# A nanobody against a SAM domain-containing protein

The target was a SAM domain-containing protein from *Reticulomyxa filosa*, possibly a single domain of it. The site was largely helical: Asp27 and Asp31 formed an acidic patch beside Gly23, Arg24 and the aromatics Trp28, Tyr30 and Tyr32, with Arg51 and Glu55 nearby. All structures and outcomes here were predicted rather than measured, and real binding may differ.

Target sequence: MAEDPGKQEIRSFLKILRPMYVGRILDWLYDYYECDDMESVVVISREQWSRIFKEVGLLEGQQVKLLNALNELRIKKDLKPLNIGDFREEGAEKPELNDTNKIK

Starting nanobody: QVQLQESGGGLVQPGGSLRLSCAASGTIISRNFMGWYRQAPGKERELVASITSRGSIRYAESVEGRFTISRDNVKNTLYLQMNSLKPEDTAMYYCRDFQDDSWGQGTQVTVSS

Here is the predicted structure of the unmutated complex.
């Protein structure tokens, strides 16, 4: 069976990222958040994107690339762009320890 | 409230097999994004296998071809079949429910000759 067209649309959008991230993020968008097309992807919340970035371990440069592309679509739909600075969560309590067991 | 209970760990020789189980209560895992994590001494906890609500399955490179994640909807139980086990697979294994952000207590797998 051919892949669902909405899922293909989302996958194509995500291909701006390094290949290692595409499937993981697609699982979150299509399966977890039940985004059936790019229209639904465009409107998920900042908090939902933040969760995806954290769980996937998406590197900061890749986050910026994704958010810039997403914001182009949001502007076309008269939505406020997501503030990229909001995703630079300050884990500002300086990680004073090297506890490599920080996966929650 | 959600509870996850792992079982099936133990001591096994290299090349052997184990099947881990994660019995869930307080949630229906067949509709949830679920995963198996492991943590070896001195290392970070890592995701080794995941299965989404719609059945998409992914594995860490280090276990692909050897481990199989599955679930039994009648028993509300998640499984990890581990074949061709290596000493490097020695770790505490945890079941995680991403939907409910819940963790099990873990089950120890030790692969030693």
């Amino acid at each position: 069976m051919a892949e669902d067209p909405g899922k293909q649309e989302i996958r194509s959008f995500l291909k701006i990222l390094r290949p290692m991230y595409v499937g993981r993020i697609l699982d979150w968008l299509y399966d977890y958040y039940e985004c059936d097309d790019m229209e639904s992807v465009v409107v998920i919340s900042r908090e939902q994107w933040s969760r995806i970035f954290k769980e996937v371990g998406l590197l900061e440069g890749q986050q910026v690339k994704l958010l810039n592309a997403l914001n182009e679509l949001r502007i076309k739909k008269d939505l406020k762009p997501l503030n990229i600075g909001d995703f630079r969560e300050e884990g500002a309590e300086k990680p004073e320890l090297n506890d490599t067991n920080k996966i929650k | 409230q959600v509870q996850l209970q792992e079982s099936g760990g133990g001591l096994v020789q290299p090349g052997g097999s184990l099947r881990l189980s994660c019995a869930a209560s307080g949630t229906i895992i067949s509709r949830n994004f679920m995963g198996w994590y492991r943590q070896a001494p001195g290392k970070e906890r890592e995701l080794v296998a995941s299965i989404t609500s719609r059945g998409s399955i992914r594995y860490a490179e280090s276990v692909e071809g050897r481990f199989t994640i599955s679930r039994d909807n009648v028993k509300n139980t998640l499984y990890l079949q581990m074949n061709s086990l290596k000493p490097e697979d020695t770790a505490m294994y945890y079941c995680r429910d991403f939907q409910d952000d819940s963790w099990g207590q873990g089950t120890q797998v030790t692969v030693s000759s």

Numbering runs sequentially along each chain and follows no antibody scheme. Each design was compared with its parent, the best design up to that point.

## CDR1 and CDR2 along the helix

The first design put arginine in place of both Phe33 and Ser56 of the binder. Phe33, in CDR1, had rested on the target's Trp28 and Tyr32, while Ser56, in CDR2, hydrogen-bonded to its Asp27. The pair was predicted to shift binding very unfavorably. No reliable pose emerged, and neither substitution could be blamed individually.

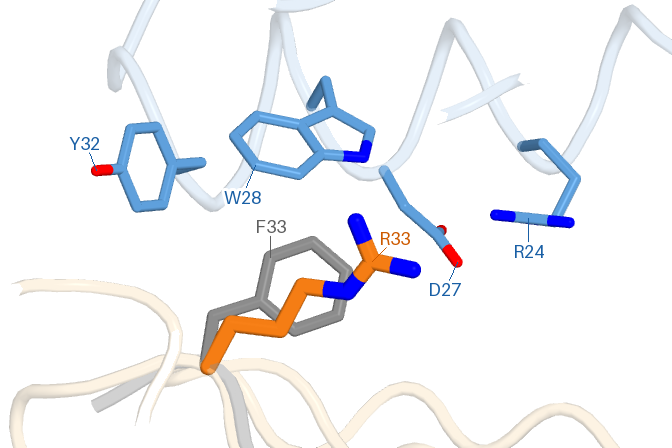
Arginine (orange) in place of Phe33 (gray), overlaid on the parent's pose, with target Arg24, Asp27, Trp28 and Tyr32 in blue. Throughout, dashed lines are the polar contacts of just the one model drawn; the discussion ignores those that don't recur across predictions.

Next came lysine in place of Arg54, a CDR2 residue that lay against the target's Tyr30 and Asp31 and formed a salt bridge with Asp36. If this substitution were made, binding would probably be severely compromised. The model could not place the binder confidently. Lysine keeps the charge, so this parent may have relied on arginine's longer reach toward Asp36.

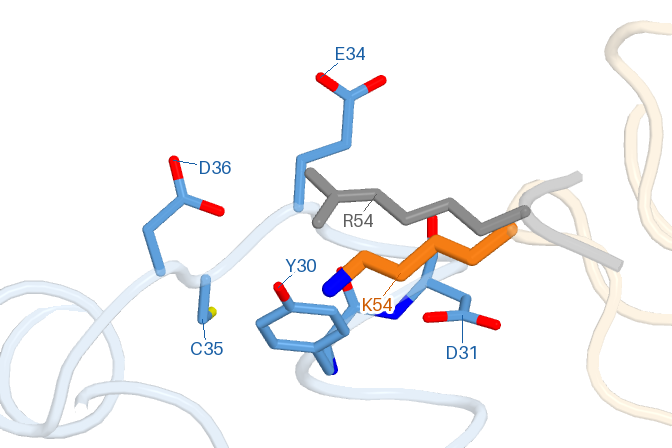
Lysine in place of Arg54, overlaid on the parent's pose near target Tyr30, Asp31 and Asp36.

Tryptophan was then tried in place of Arg58 in CDR2. The arginine had touched the target's Gly23, Arg24 and Asp27, hydrogen-bonding to the Gly23 backbone and pairing with Asp27. With tryptophan there, the target was predicted to be engaged better, and this design became the parent. In a shifted pose, Trp58 lay on Gly23 and Arg24, the binder's Leu47 also reached Arg24, and its Ser56 switched from Asp27 to Asp31. An aromatic face probably suited Arg24 better than another positive charge had.

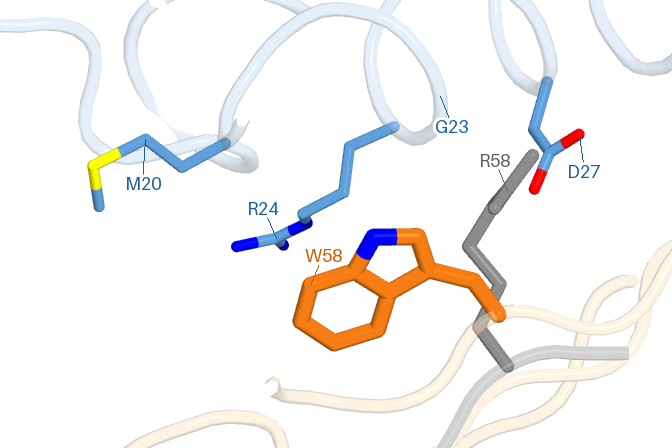
Tryptophan in place of Arg58, with target Gly23, Arg24 and Asp27.

The following design combined tryptophan in place of Ser53 with threonine in place of Arg54. In the new parent, Ser53 only grazed the target's Asp31, and Arg54 packed against it. Introduced together, the substitutions greatly impaired predicted binding. Both new residues touched Asp31, Thr54 with a hydrogen bond, but the pose moved and the binder's Ser56 lost its own bond there. Removing a positive charge beside an aspartate may have contributed.

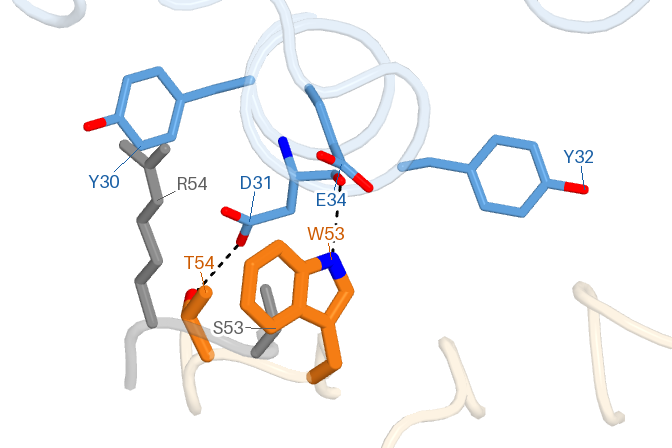
Tryptophan in place of Ser53 and threonine in place of Arg54, with target Tyr30, Asp31 and Tyr32.

## CDR3 opposite Arg51 and Glu55

The binder's Arg96 formed a salt bridge with the target's Glu55 while sitting close to the like-charged Arg51. In the variant with glutamine in place of Arg96, the modelled interaction was greatly weakened, and no trustworthy pose remained. The salt bridge was presumably worth more than any relief from repulsion.

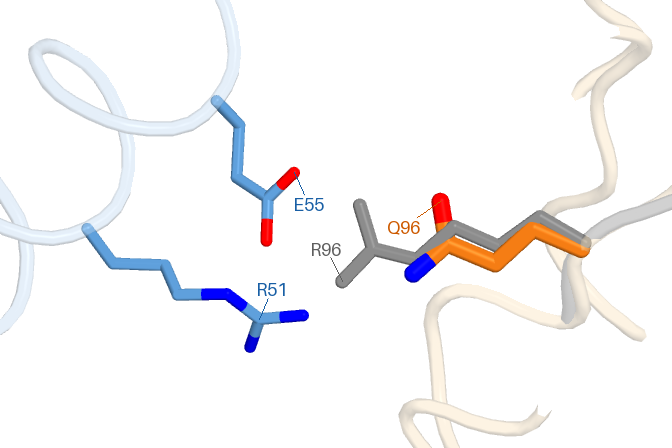
Glutamine in place of Arg96, overlaid on the parent's pose beside target Arg51 and Glu55.

## The tip of CDR2

Phenylalanine in place of Ser53, which had only brushed the target's Asp31, was predicted to shift binding strongly for the worse. The pose was uncertain, but a wholly nonpolar ring was plausibly a poor neighbor for that acidic edge.

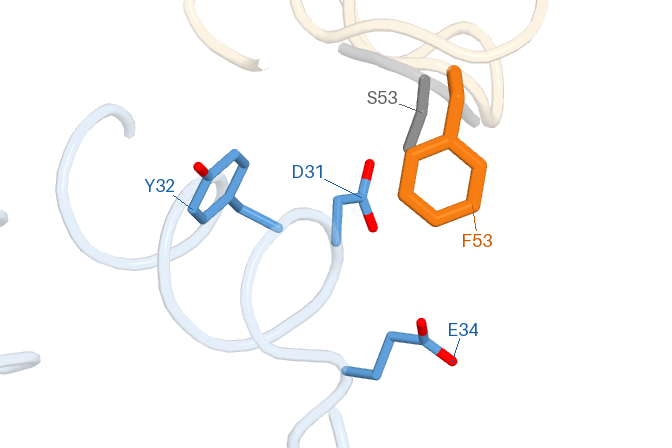
Phenylalanine in place of Ser53, near target Asp31, Tyr32 and Glu34.

Another design had aspartate in place of Ser56, whose hydroxyl bonded to the target's Asp31. With this substitution, binding would probably be badly compromised. No dependable pose was found, perhaps because a carboxylate would be repelled by the target's Asp27 and Asp31.

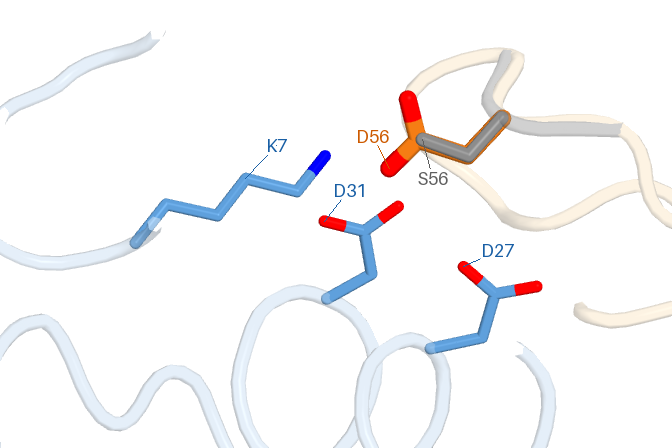
Aspartate in place of Ser56, overlaid on the parent's pose with target Lys7, Asp27 and Asp31.

With tyrosine in place of Arg54, which leaned on the target's Asp31, the target was expected to be engaged far worse than by the parent. The model settled on no clear arrangement. As with threonine, the loop had lost a long, positive side chain facing an acidic surface.

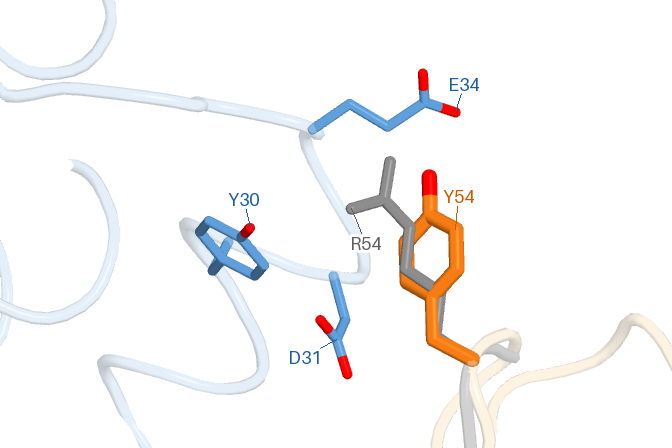
Tyrosine in place of Arg54, overlaid on the parent's pose near target Tyr30, Asp31 and Glu34.

Tryptophan in place of Ser53, at the fringe of the target's Asp31, was then introduced alone. It impaired predicted binding, though less than when paired with Thr54, suggesting that threonine had added to the damage. Trp53 hydrogen-bonded to the Asp31 backbone, while the binder's Ser56 moved from Asp31 to Asp27. Since the larger tryptophan fared better than phenylalanine, size alone could not explain this position.

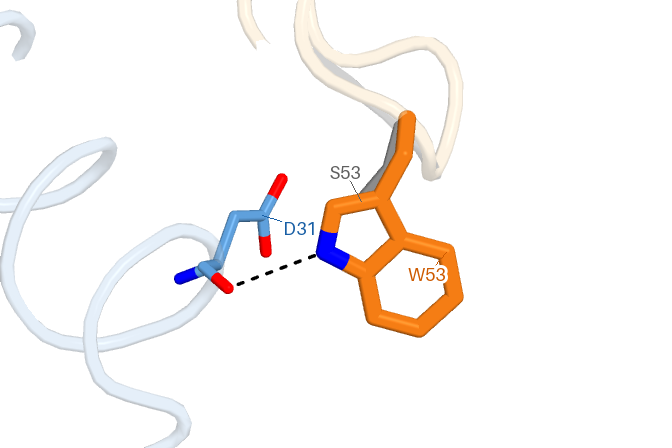
Tryptophan in place of Ser53, beside target Asp31.

## The aromatic patch and its polar neighbors

The next design carried methionine in place of Phe33, which lay on the target's Trp28 and Tyr32, and lysine in place of Arg54, which lay on Asp31. In this variant the predicted interaction was strengthened, and it became the parent. The pose shifted: Met33 kept both aromatic partners and added Asp27, Lys54 stayed on Asp31, and the binder's Ser56 traded Asp31 for Asp27. The credit could not be divided. Lysine may have been acceptable now because this design's parent already lacked the Asp36 salt bridge.

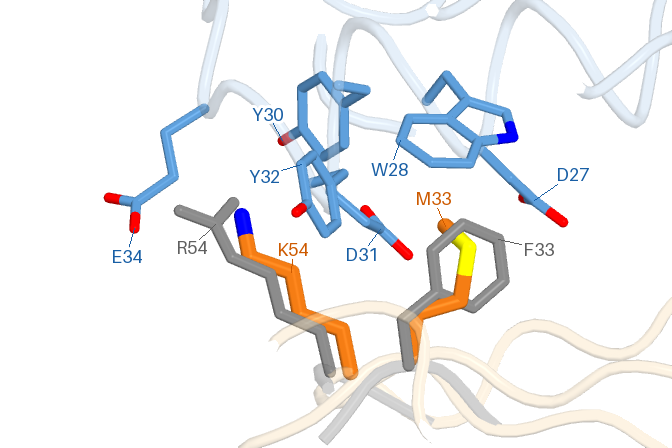
Methionine in place of Phe33 and lysine in place of Arg54, with target Asp27, Trp28, Asp31 and Tyr32.

Phenylalanine in place of Met33 was then combined with asparagine in place of Trp58. Met33 had contacted the target's Asp27, Trp28 and Tyr32, and Trp58 its Arg24. Placed in the parent, the pair shifted predicted binding unfavorably. The pose changed, and Phe33 touched only the aromatics. Asn58 packed on Gly23 and Arg24 and hydrogen-bonded to Asp27 and the Gly23 backbone, while the binder's Tyr37 bonded to the target's Glu55 backbone. These added bonds apparently did not make up for the altered packing.

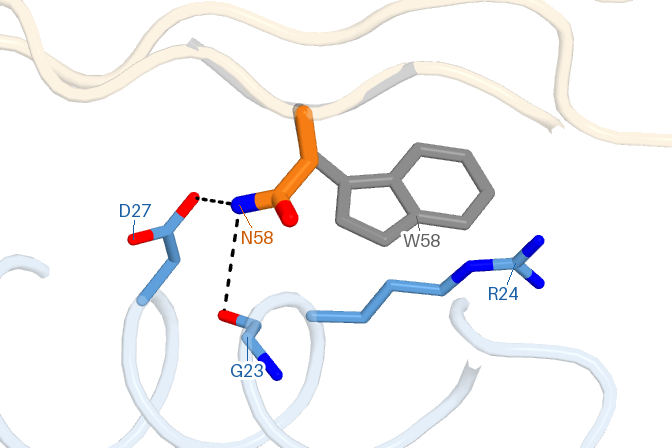
Asparagine in place of Trp58, with the earlier binder overlaid on the new pose beside target Gly23, Arg24 and Asp27.

Isoleucine in place of Met33 came with lysine in place of Arg96, altering both the packing on the target's Asp27, Trp28 and Tyr32 and the salt bridge to its Glu55. If both were made, binding would probably be severely compromised. There was no convincing pose. Isoleucine's branching or lysine's shorter reach could each have been responsible.

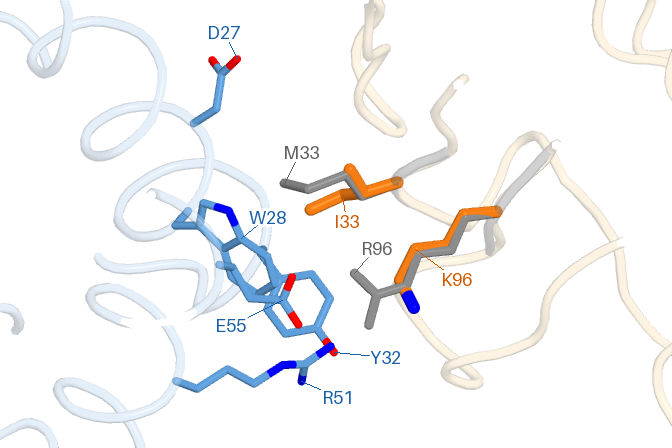
Isoleucine in place of Met33 and lysine in place of Arg96, overlaid on the parent's pose with target Trp28, Tyr32, Arg51 and Glu55.

With arginine in place of Ser56, then hydrogen-bonded to the target's Asp27, computed engagement was far worse than the parent's. The binder could not be positioned reliably. Since both negative and positive replacements had fared badly, this spot probably needed a small, neutral side chain.

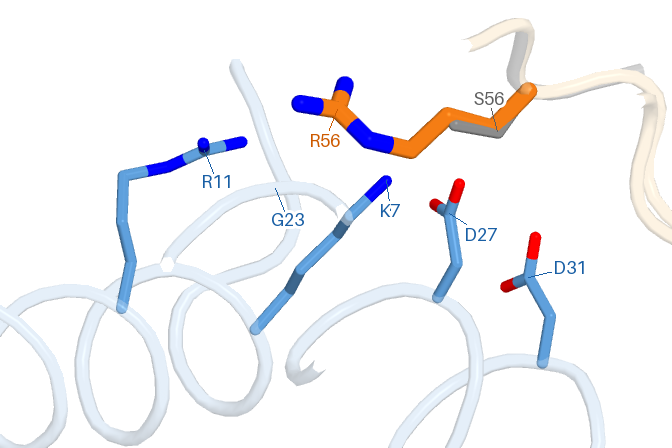
Arginine in place of Ser56, overlaid on the parent's pose near target Lys7, Arg11, Asp27 and Asp31.

## Position 50 and the end of CDR3

Ser50, in the binder's CDR2, had made no consistent contact with the target. When introduced, tyrosine in place of Ser50 greatly improved predicted binding, and this design became the parent. Tyr50 packed against and hydrogen-bonded to the target's Asp27, probably filling space that serine had left empty. As the pose adjusted, the binder's Met33 left Asp27 and its Ser56 moved to Asp31. Its Lys54 bonded to the target's Tyr30 backbone, and the backbone of its Phe98 to Tyr32.

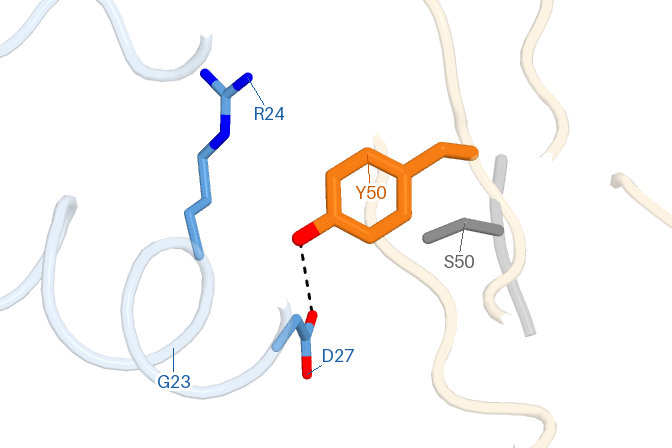
Tyrosine in place of Ser50, with target Gly23, Arg24 and Asp27.

Ser102, in CDR3, likewise had no steady partner. In the variant with leucine in place of Ser102, the modelled interaction was essentially preserved. The pose moved, but leucine found no lasting contact either, and the parent was kept.

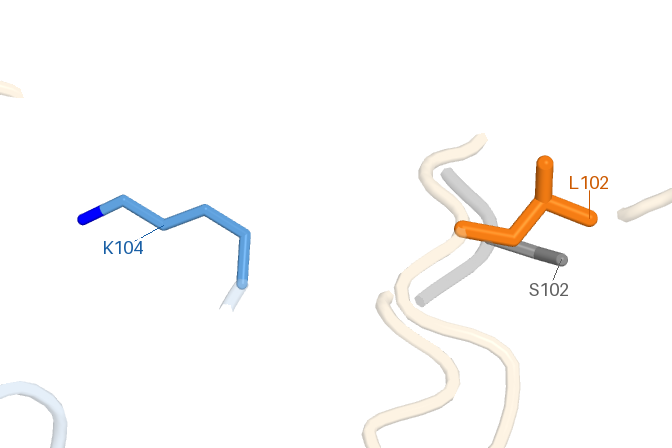
Leucine in place of Ser102, with target Lys104.

Histidine in place of Asp100, another CDR3 residue without a regular contact, left predicted binding about where it was and was not carried forward. His100 also stayed clear of the target. The backbone bond from the binder's Phe98 to the target's Tyr32 disappeared, apparently at little cost.

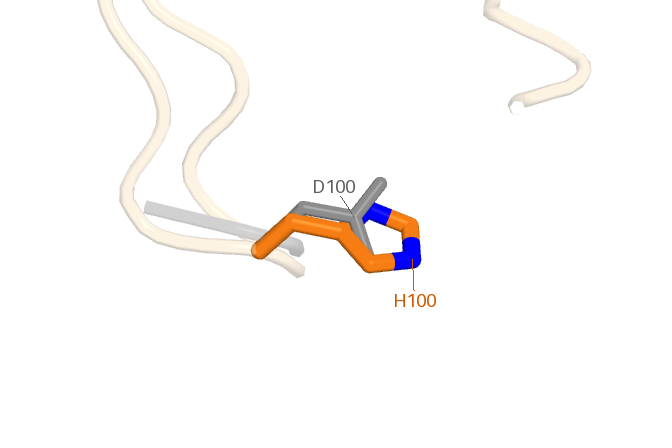
Histidine in place of Asp100, with no target residue close enough to show.

## Around Asp27 and Trp28

Phenylalanine in place of Met33, which now touched the target's Trp28 and Tyr32, was tested alone. With it, binding would probably be compromised. Phe33 kept both partners and added Asp27, and the binder's Ser53 bonded to the target's Asp31 backbone, so lost contacts were not the explanation. Flexible methionine may simply have fitted the aromatic surface better than a rigid ring.

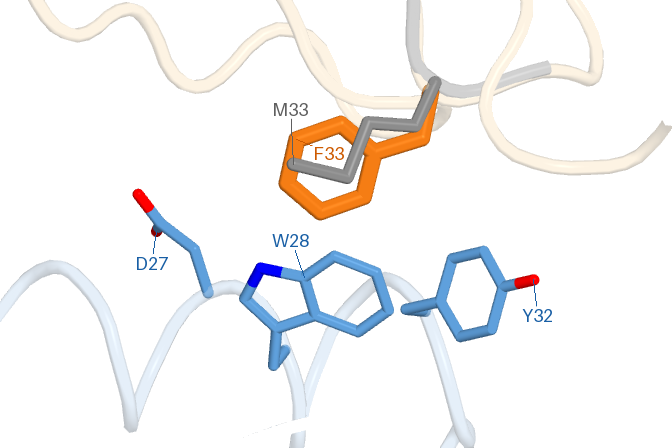
Phenylalanine in place of Met33, with target Asp27, Trp28 and Tyr32.

With tryptophan in place of Tyr50, which had packed on and bonded to the target's Asp27, the target was predicted to be engaged far worse. Trp50 kept both interactions and also reached Arg24 and Trp28, while the binder's Phe98 lost its backbone bond to Tyr32. That loss had been harmless with His100, so the contacts did not explain the drop. The larger ring may have crowded the interface.

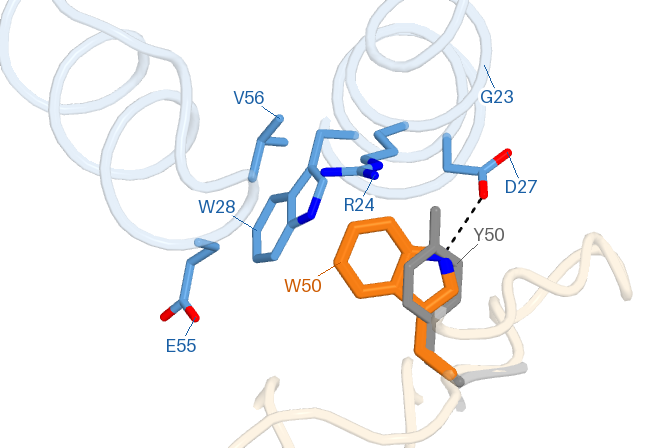
Tryptophan in place of Tyr50, with target Arg24, Asp27 and Trp28.

## The interface as a whole

The best design carried Met33, Tyr50, Lys54 and Trp58. It had a confidently modelled interface and was predicted to bind far better than the starting nanobody.

Final sequence: QVQLQESGGGLVQPGGSLRLSCAASGTIISRNMMGWYRQAPGKERELVAYITSKGSIWYAESVEGRFTISRDNVKNTLYLQMNSLKPEDTAMYYCRDFQDDSWGQGTQVTVSS

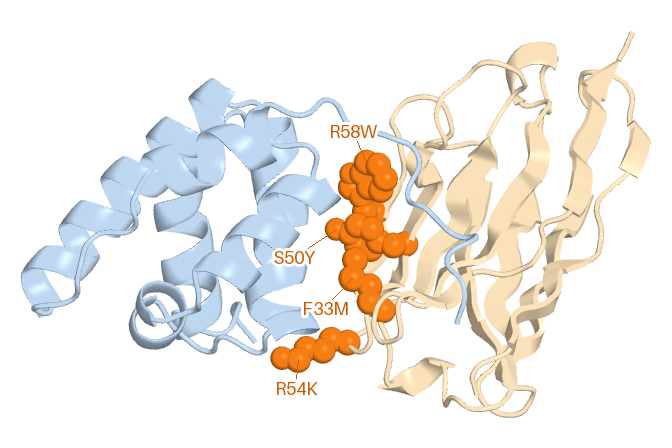
The final complex, with the target pale blue, the binder pale orange and the side chains that differ from the start as orange spheres.

The predictions favored a binder that surrounded the target's Asp27 and Asp31 with hydroxyl groups: tyrosine at position 50, serine at 56 and the untested Thr52. On either side, they favored tryptophan at 58 against the target's Arg24, and methionine at 33 against its Trp28 and Tyr32. Position 54 did best with a long, positive side chain, though whether lysine served depended on the surrounding design. In CDR3, the binder's Arg96 supplied the salt bridge to Glu55, and its Phe98, never varied, packed on Trp28 and Glu55. The substitutions at 100 and 102 made little difference.

The predictions argued against aromatic rings at 53, either charge at 56, neutral residues at 54 or 96, and tryptophan at 50. Extra contacts often accompanied poorer predicted binding, so a side chain's fit appeared to matter more than how much of the target it touched.